# Side-chain swaps in a nanobody against UPF0102 protein GTO29_16340

The target is the bacterial UPF0102 protein GTO29_16340, and the binder is a 118-residue nanobody. All structures and outcomes here are computed, not measured by experiment.

Target sequence: MASTRQIGELGERIAEAFLKIKGYQLVKRNYRYAGREIDLLVKKGCILVAVEVKLRRGSRFGAAAEAVDARKLERIRTALQGLLSAACKALTPRIDLVVVDFAEDEREMLVTHIEGVS

Starting nanobody: EVQLVESGGGLVQPGGSLRLSCAASGYTFNLWFMGWYRQAPGKGREFVAAIKTDGIAVYADSVKGRFTISRDNSKNTVYLQMNSLRAEDTAVYYCAAFFGPDTSRLYWGQGTQVTVSS

In silico complex, binder last:
């Protein structure tokens, strides 16, 4: 069985590829600001998107996405605002959720992209 | 049952070329895009290239300009033309198929070995 870290890294690579084919450009992976972390930072046009990648396995396969924890949303928002202040560009911030559901045999996965979760 | 059959891997000298192919069958969902990931020894699986059914392709930065992905929609087959191969391209290459786009299902092939060695 792959480690939790290995599965997390695979989920983020899957989410990254999924977003790239949807037209997003990768800005940075695993951005950290004052102890806060953004899994994927991407942009499309003038929209800068902090993407939270959530992995689910087993009984959660195909279930509706849960809301992101309010404390985590605030931490992501703070990190994103800090990045915008440093960037010196007029970009519109957004927070998205990408859920990657792993089937038990790991041959099938579901990828759900929810824009603007805040 | 979704099946992905890869072929075309092998041993090649640096600067050489290989062409991988992947045929998809056994599905009842809308195929959205197909692509390639690779996994080098001791490393995580990483994105290489993907192509939508309309022909729009995306590439990882590390292969852009050297690799070309293409698609034969009549056979549900994708090809990866790999030119100017380097030692760091050595990996198991996995075909991936995404079905969607609302909630994408992802399926993997068994992989084909590419070895670049002088």

Numbering runs sequentially along each chain, without an antibody scheme. The starting design covers two target surfaces. On a helical face, target Leu10, Ile14, Ala17, Phe18, Ile21 and Lys22 meet side chains from the nanobody's framework and all three CDR loops. Along a neighboring strand, CDR3 residues Ser104 and Leu106 form backbone hydrogen bonds with target Val111 and Met109, while binder Arg105 makes a salt bridge to target Glu108.

Each mutant is built on the baseline, the best design so far, and compared with it.

## 1. F98L and Y107I

Together, the CDR3 swaps F98L and Y107I make predicted binding weaker. In the baseline, Phe98 rests against target Ile14 and Phe18, and Tyr107 packs and hydrogen-bonds with target Glu108. The mutant has no reliable pose. Losing two rings and a hydroxyl may loosen the fit, but the swaps cannot be judged separately.

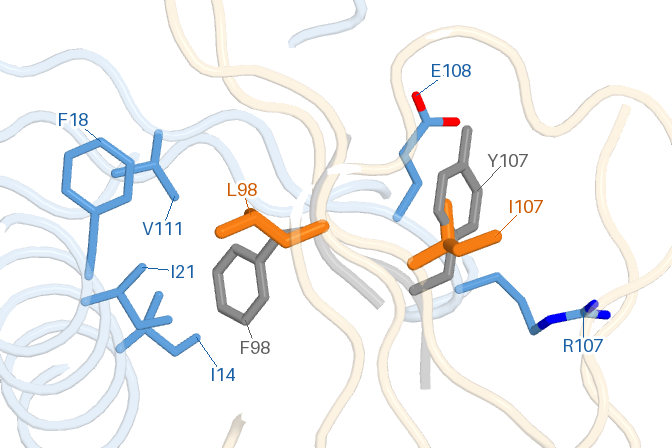
F98L and Y107I near target Ile14, Phe18 and Glu108, with old side chains gray, new ones orange and target residues blue. These views use one predicted model apiece and draw its polar contacts as dashes; a bond that most other predictions lack is treated as absent in the text.

## 2. F33Q and T103L

With F33Q in CDR1 and T103L in CDR3, the complex is predicted to form less readily. Binder Phe33 normally contacts target Ile21, and Thr103 contacts target Leu110. Polar glutamine may suit isoleucine poorly, but the mutant's placement is uncertain and either swap could be responsible.

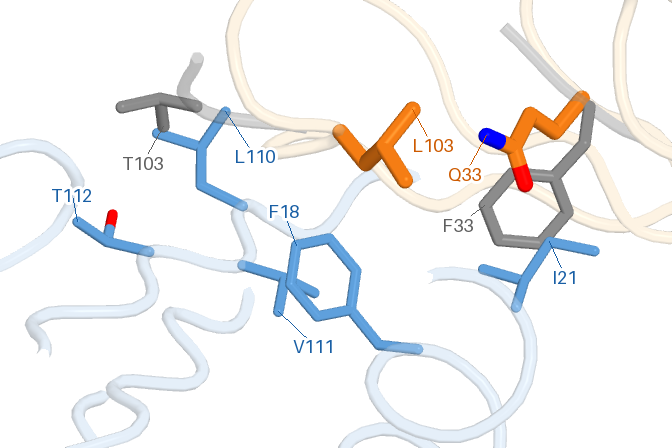
F33Q and T103L laid onto the earlier pose, near target Phe18, Ile21 and Leu110.

## 3. I56L

Compared with the baseline, the binder carrying I56L in CDR2 shows a loss of predicted affinity. Ile56 only grazes target Ile21, and leucine merely moves a branch point, yet the mutant docks in no dependable way. The contacts do not explain this.

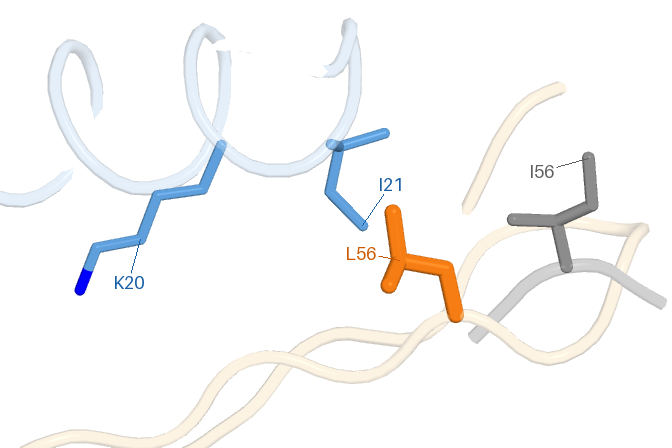
I56L beside target Lys20 and Ile21.

## 4. T103H

Consider T103H in CDR3: predicted affinity stays about level. An imidazole ring replaces the small threonine lying against target Leu110. The modelled pose is too uncertain to assign it contacts, and the starting design remains the baseline.

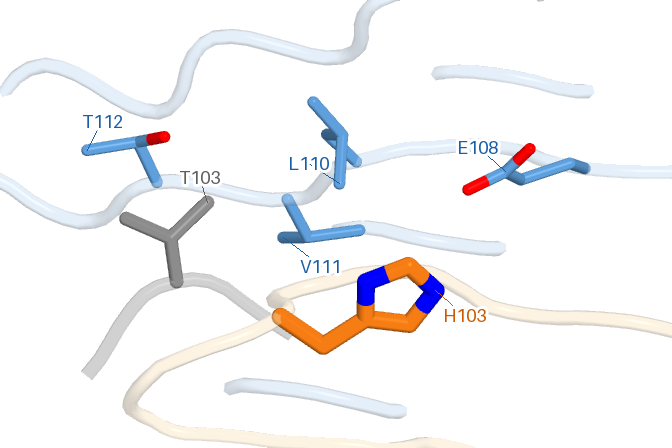
T103H laid onto the earlier pose, near target Leu110, Val111 and Thr112.

## 5. V58A and R105T

With V58A in CDR2 and R105T in CDR3, the mutant is predicted to rank below the baseline. Alanine shortens a side chain that meets target Ile21. Threonine cannot reproduce Arg105's salt bridge to target Glu108 and offers less surface to target Leu110. Either change could matter, though no trustworthy pose emerges to check.

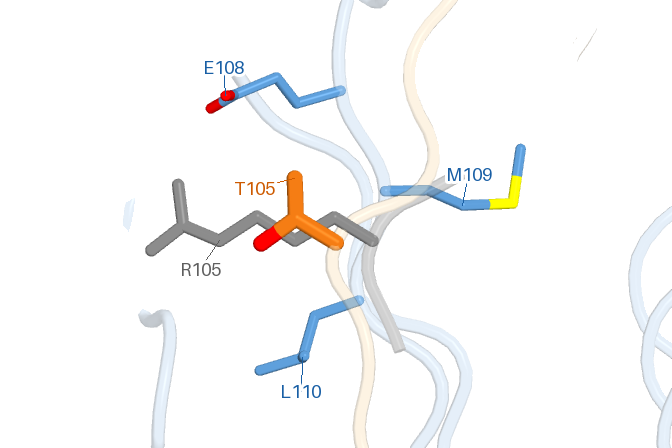
R105T beside target Glu108, Met109 and Leu110.

## 6. A50R and D102E

Per the model, A50R in CDR2 with D102E in CDR3 probably impairs recognition. The original residues only brush the target, Ala50 at Ile21 and Asp102 at Val111. A long, charged arginine may fit badly beside a hydrophobic helix, but this is conjecture, given two swaps and an unsettled pose.

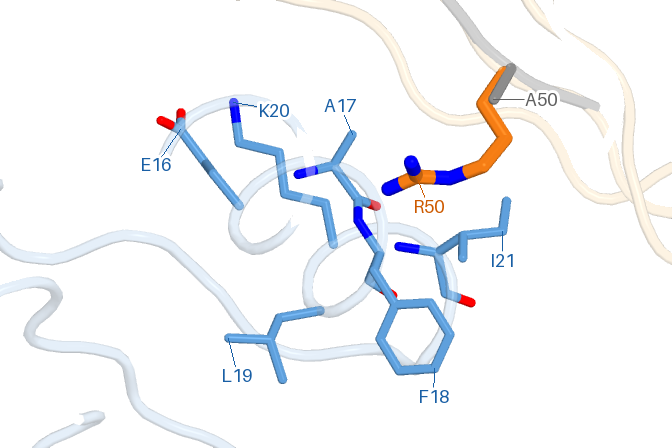
A50R laid onto the earlier pose, near target Ala17, Phe18 and Ile21.

## 7. L106G

The CDR3 swap L106G makes predicted binding stronger. Leucine's packing against target Ile14 and Met109 disappears, but glycine keeps the backbone hydrogen bond to Met109. Binder Phe98 now reaches that methionine, and Arg105 adds packing against target Glu108. Removing the side chain plausibly lets its neighbors settle closer to the strand. This mutant becomes the baseline.

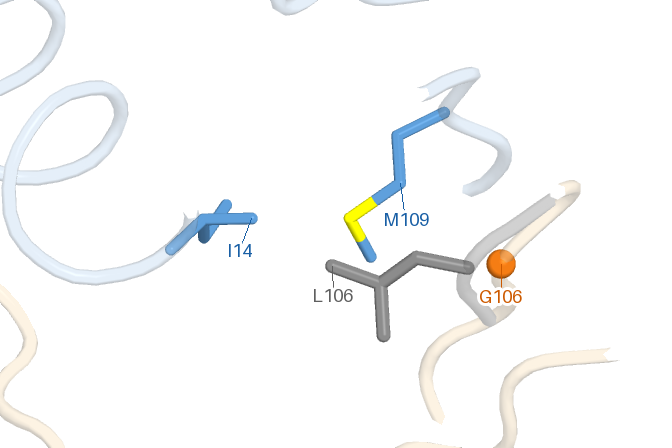
L106G beside target Ile14 and Met109.

## 8. F98W and Y107F

With F98W and Y107F in CDR3, the complex is predicted to form about as readily. The larger Trp98 touches target Ile14 and Val111 as well as Met109. Phe107 still lies against target Glu108 but lacks the hydroxyl to hydrogen-bond with it, and binder Ala50 loses contact with target Ile21. Gains and losses may cancel. Neither swap is kept.

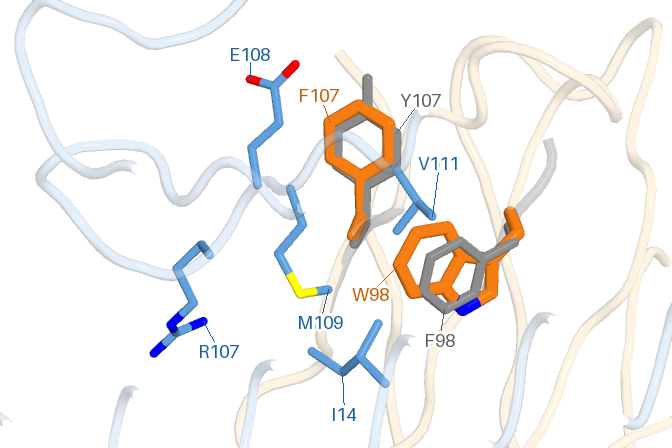
F98W and Y107F near target Ile14, Glu108, Met109 and Val111.

## 9. F98L and G106E

Compared with the baseline, the binder carrying F98L and G106E in CDR3 shows a large loss of predicted affinity. Both original residues engage target Met109, Phe98 through its ring and Gly106 through its backbone. The mutant cannot be placed with confidence. Glutamate would bring bulk and charge to a nonpolar spot, but the smaller Leu98 could also contribute.

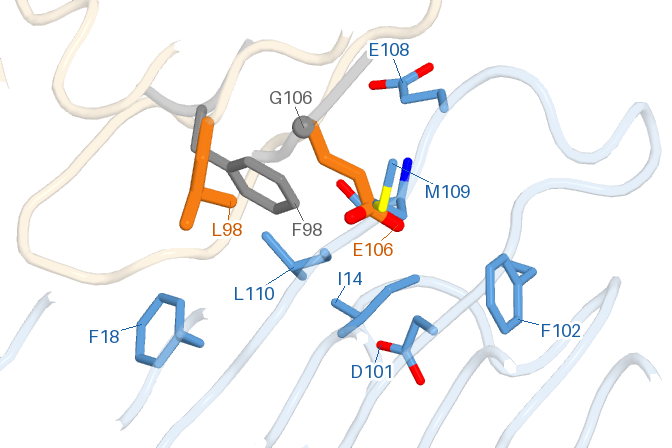
F98L and G106E laid onto the earlier pose, near target Ile14, Phe18 and Met109.

## 10. G106T and Y107F

Consider G106T with Y107F, both in CDR3: predicted affinity is lowered. Thr106 keeps the backbone bond to target Met109 and adds side-chain contact, while binder Asp102 gains a backbone bond to target His113. Phe107 again gives up the hydrogen bond to target Glu108. The added contacts bring no net benefit, perhaps because position 106 is best left without a side chain, though neither swap is tested alone.

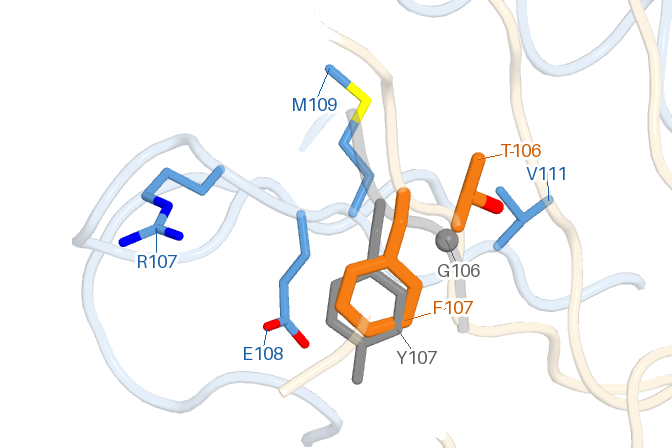
G106T and Y107F near target Glu108 and Met109.

## 11. P101R and T103H

With P101R and T103H in CDR3, the mutant is predicted to rank above the baseline. Pro101 has no lasting target contact, whereas Arg101 lies against target Lys22, despite the like charges of that lysine and target Lys44. Thr103 only skims target Leu110, while His103 rests on target Thr112.

Binder Asp102 gains a salt bridge to target Lys22 and a backbone bond to target His113, although Tyr107 loses its hydrogen bond to target Glu108. Replacing the rigid proline may let the loop pair further along the strand. T103H alone was roughly neutral, but on an earlier baseline, so credit stays with the pair. Both swaps carry forward.

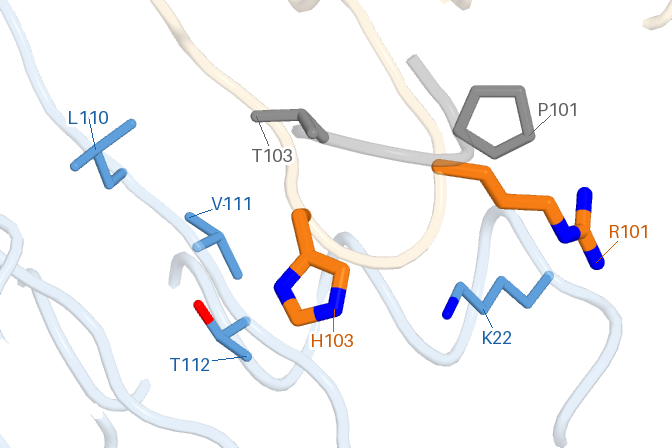
P101R and T103H near target Lys22, Leu110 and Thr112.

## 12. F33H and K52R

Per the model, F33H in CDR1 with K52R in CDR2 probably impairs recognition. Phe33 contacts target Phe18 and Ile21, but His33 reaches only Ile21. Arg52 also makes less contact with that isoleucine than Lys52 does. Binder Trp32 comes away from target Phe18, Ile21 and Lys22, and Asp102 nears the like-charged target Glu115. Tyr107 regains its bond to target Glu108, which apparently cannot offset the lost helix packing.

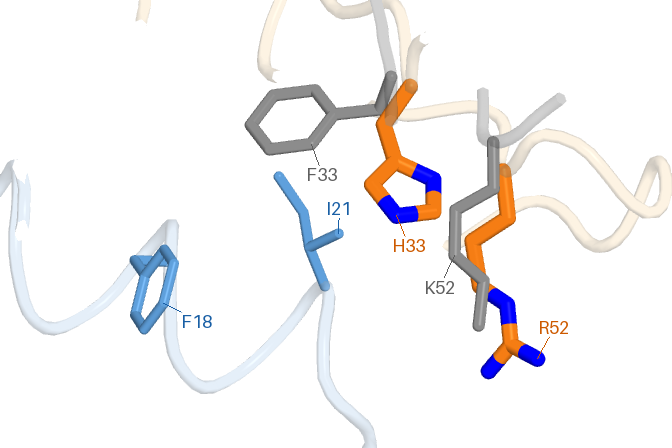
F33H and K52R beside target Phe18 and Ile21.

## 13. F33H

On its own, F33H makes predicted binding much weaker. Again His33 misses target Phe18, binder Trp32 loses its hold on the helix, and Asp102 approaches target Glu115. These changes therefore do not require K52R. In this background, the smaller, more polar ring seems unable to keep CDR1 seated.

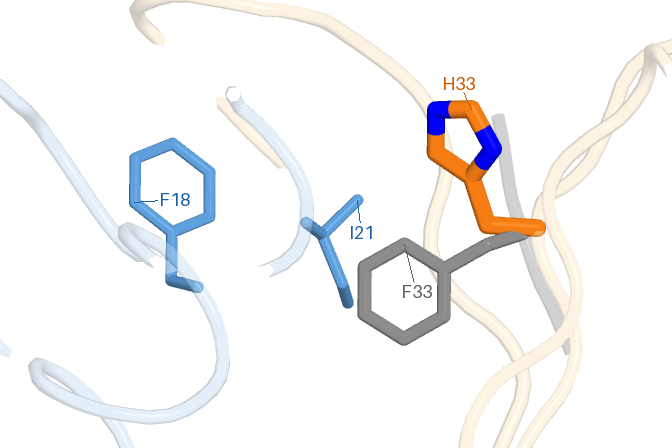
F33H beside target Phe18 and Ile21.

## 14. D102Y and G106H

With D102Y and G106H in CDR3, the complex is predicted to form far less readily. The backbone bonds to target His113 and Met109 survive, but uncharged Tyr102 cannot make the salt bridge to target Lys22, and binder Arg101 leaves that lysine too. His106 now contacts target Met109 while binder Phe98 no longer does, suggesting competition for space. Either disruption could drive the decline.

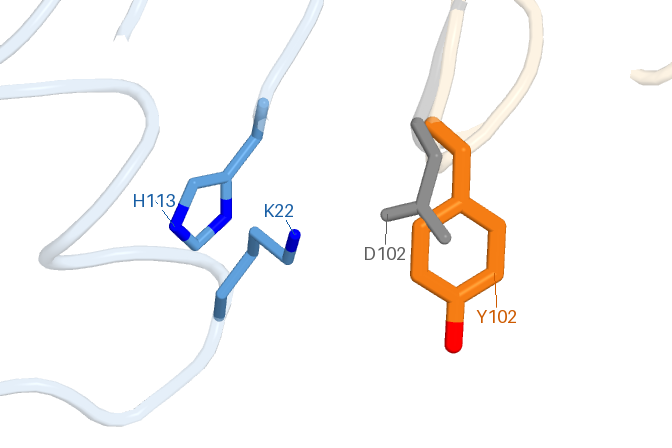
D102Y beside target Lys22 and His113.

## 15. K52R

Compared with the baseline, the binder carrying K52R in CDR2 shows essentially no change in predicted affinity. Arginine keeps the charge, still packs against target Ile21 and adds a hydrogen bond to its backbone. That bond brings no clear benefit, so Lys52 stays.

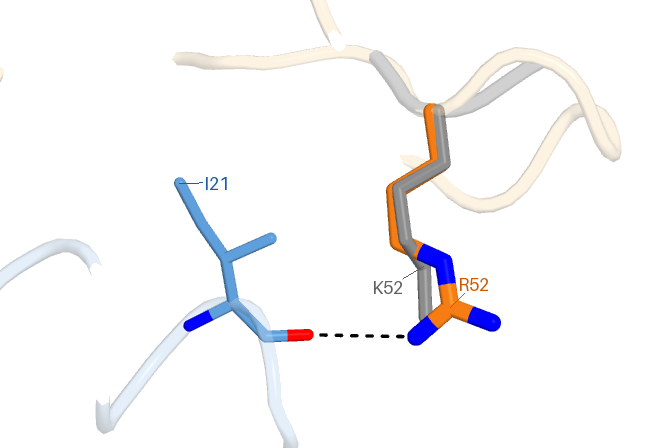
K52R beside target Ile21.

## 16. F29S and F33H

Consider F29S with F33H, both in CDR1: predicted affinity is raised. Neither phenylalanine nor serine at position 29 steadily touches the target. Yet His33 now contacts both target Phe18 and Ile21, and binder Trp32 stays seated. In the framework, Asp61 gains a salt bridge to target Lys20, with the like-charged binder Lys64 close by.

Since F33H alone fares far worse on the same baseline, F29S makes the difference, perhaps by letting CDR1 adjust its shape. Whether it would help without His33 is untested. Both swaps are kept.

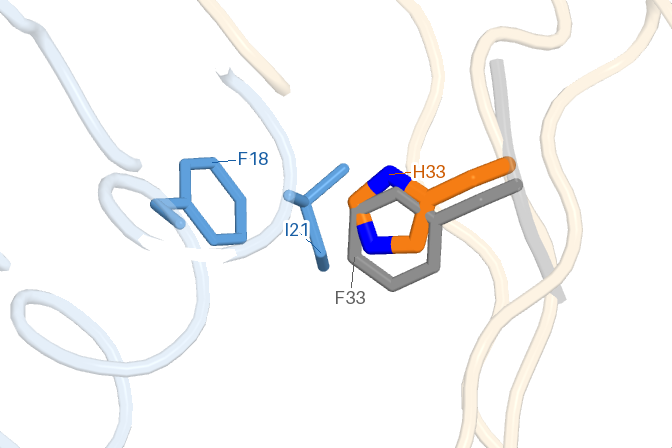
F33H beside target Phe18 and Ile21.

## The final design

The best design carries F29S, F33H, P101R, T103H and L106G. It is predicted to bind far better than the start, and its interface is modelled with confidence.

Final nanobody: EVQLVESGGGLVQPGGSLRLSCAASGYTSNLWHMGWYRQAPGKGREFVAAIKTDGIAVYADSVKGRFTISRDNSKNTVYLQMNSLRAEDTAVYYCAAFFGRDHSRGYWGQGTQVTVSS

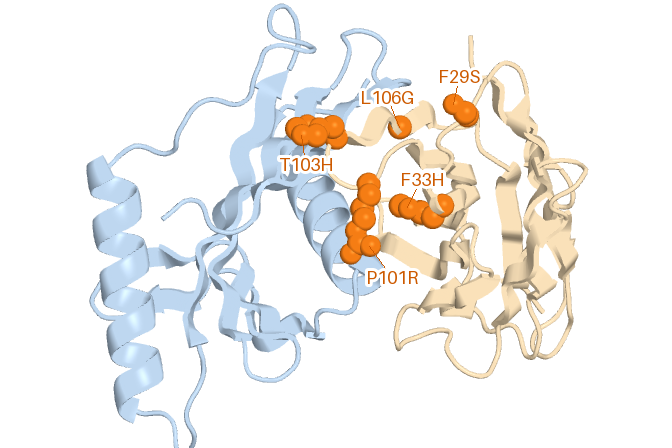
The final complex, with the target pale blue, the binder pale orange and side chains that differ from the start as orange spheres.

## What this target wants

On the helix, the predictions favor broad, largely hydrophobic cover. Binder Trp32, Phe47 and Phe98 lie over target Ala17, Phe18 and Ile21, with Ala50, Lys52 and Val58 also surrounding Ile21. Binder Tyr37 and Trp108 cover target Ile14. Position 33 suits a ring, but histidine is favored only alongside Ser29.

Along the strand, the predictions favor backbone pairing from binder residues 102, 104, 106 and 108 to target His113, Val111, Met109 and Arg107. Glycine does best at 106, apparently leaving room for an aromatic residue at 98, and Arg101 with His103 is favored as a pair. Salt bridges flank the packing, joining binder Asp61, Asp102 and Arg105 to target Lys20, Lys22 and Glu108, respectively.

The predictions argue against side chains at 106, leucine at 56 or 98, losing the charge at 102 or 105, and changes that pull Trp32 off the helix. Several of these cautions rest on paired swaps or uncertain poses, so they remain provisional.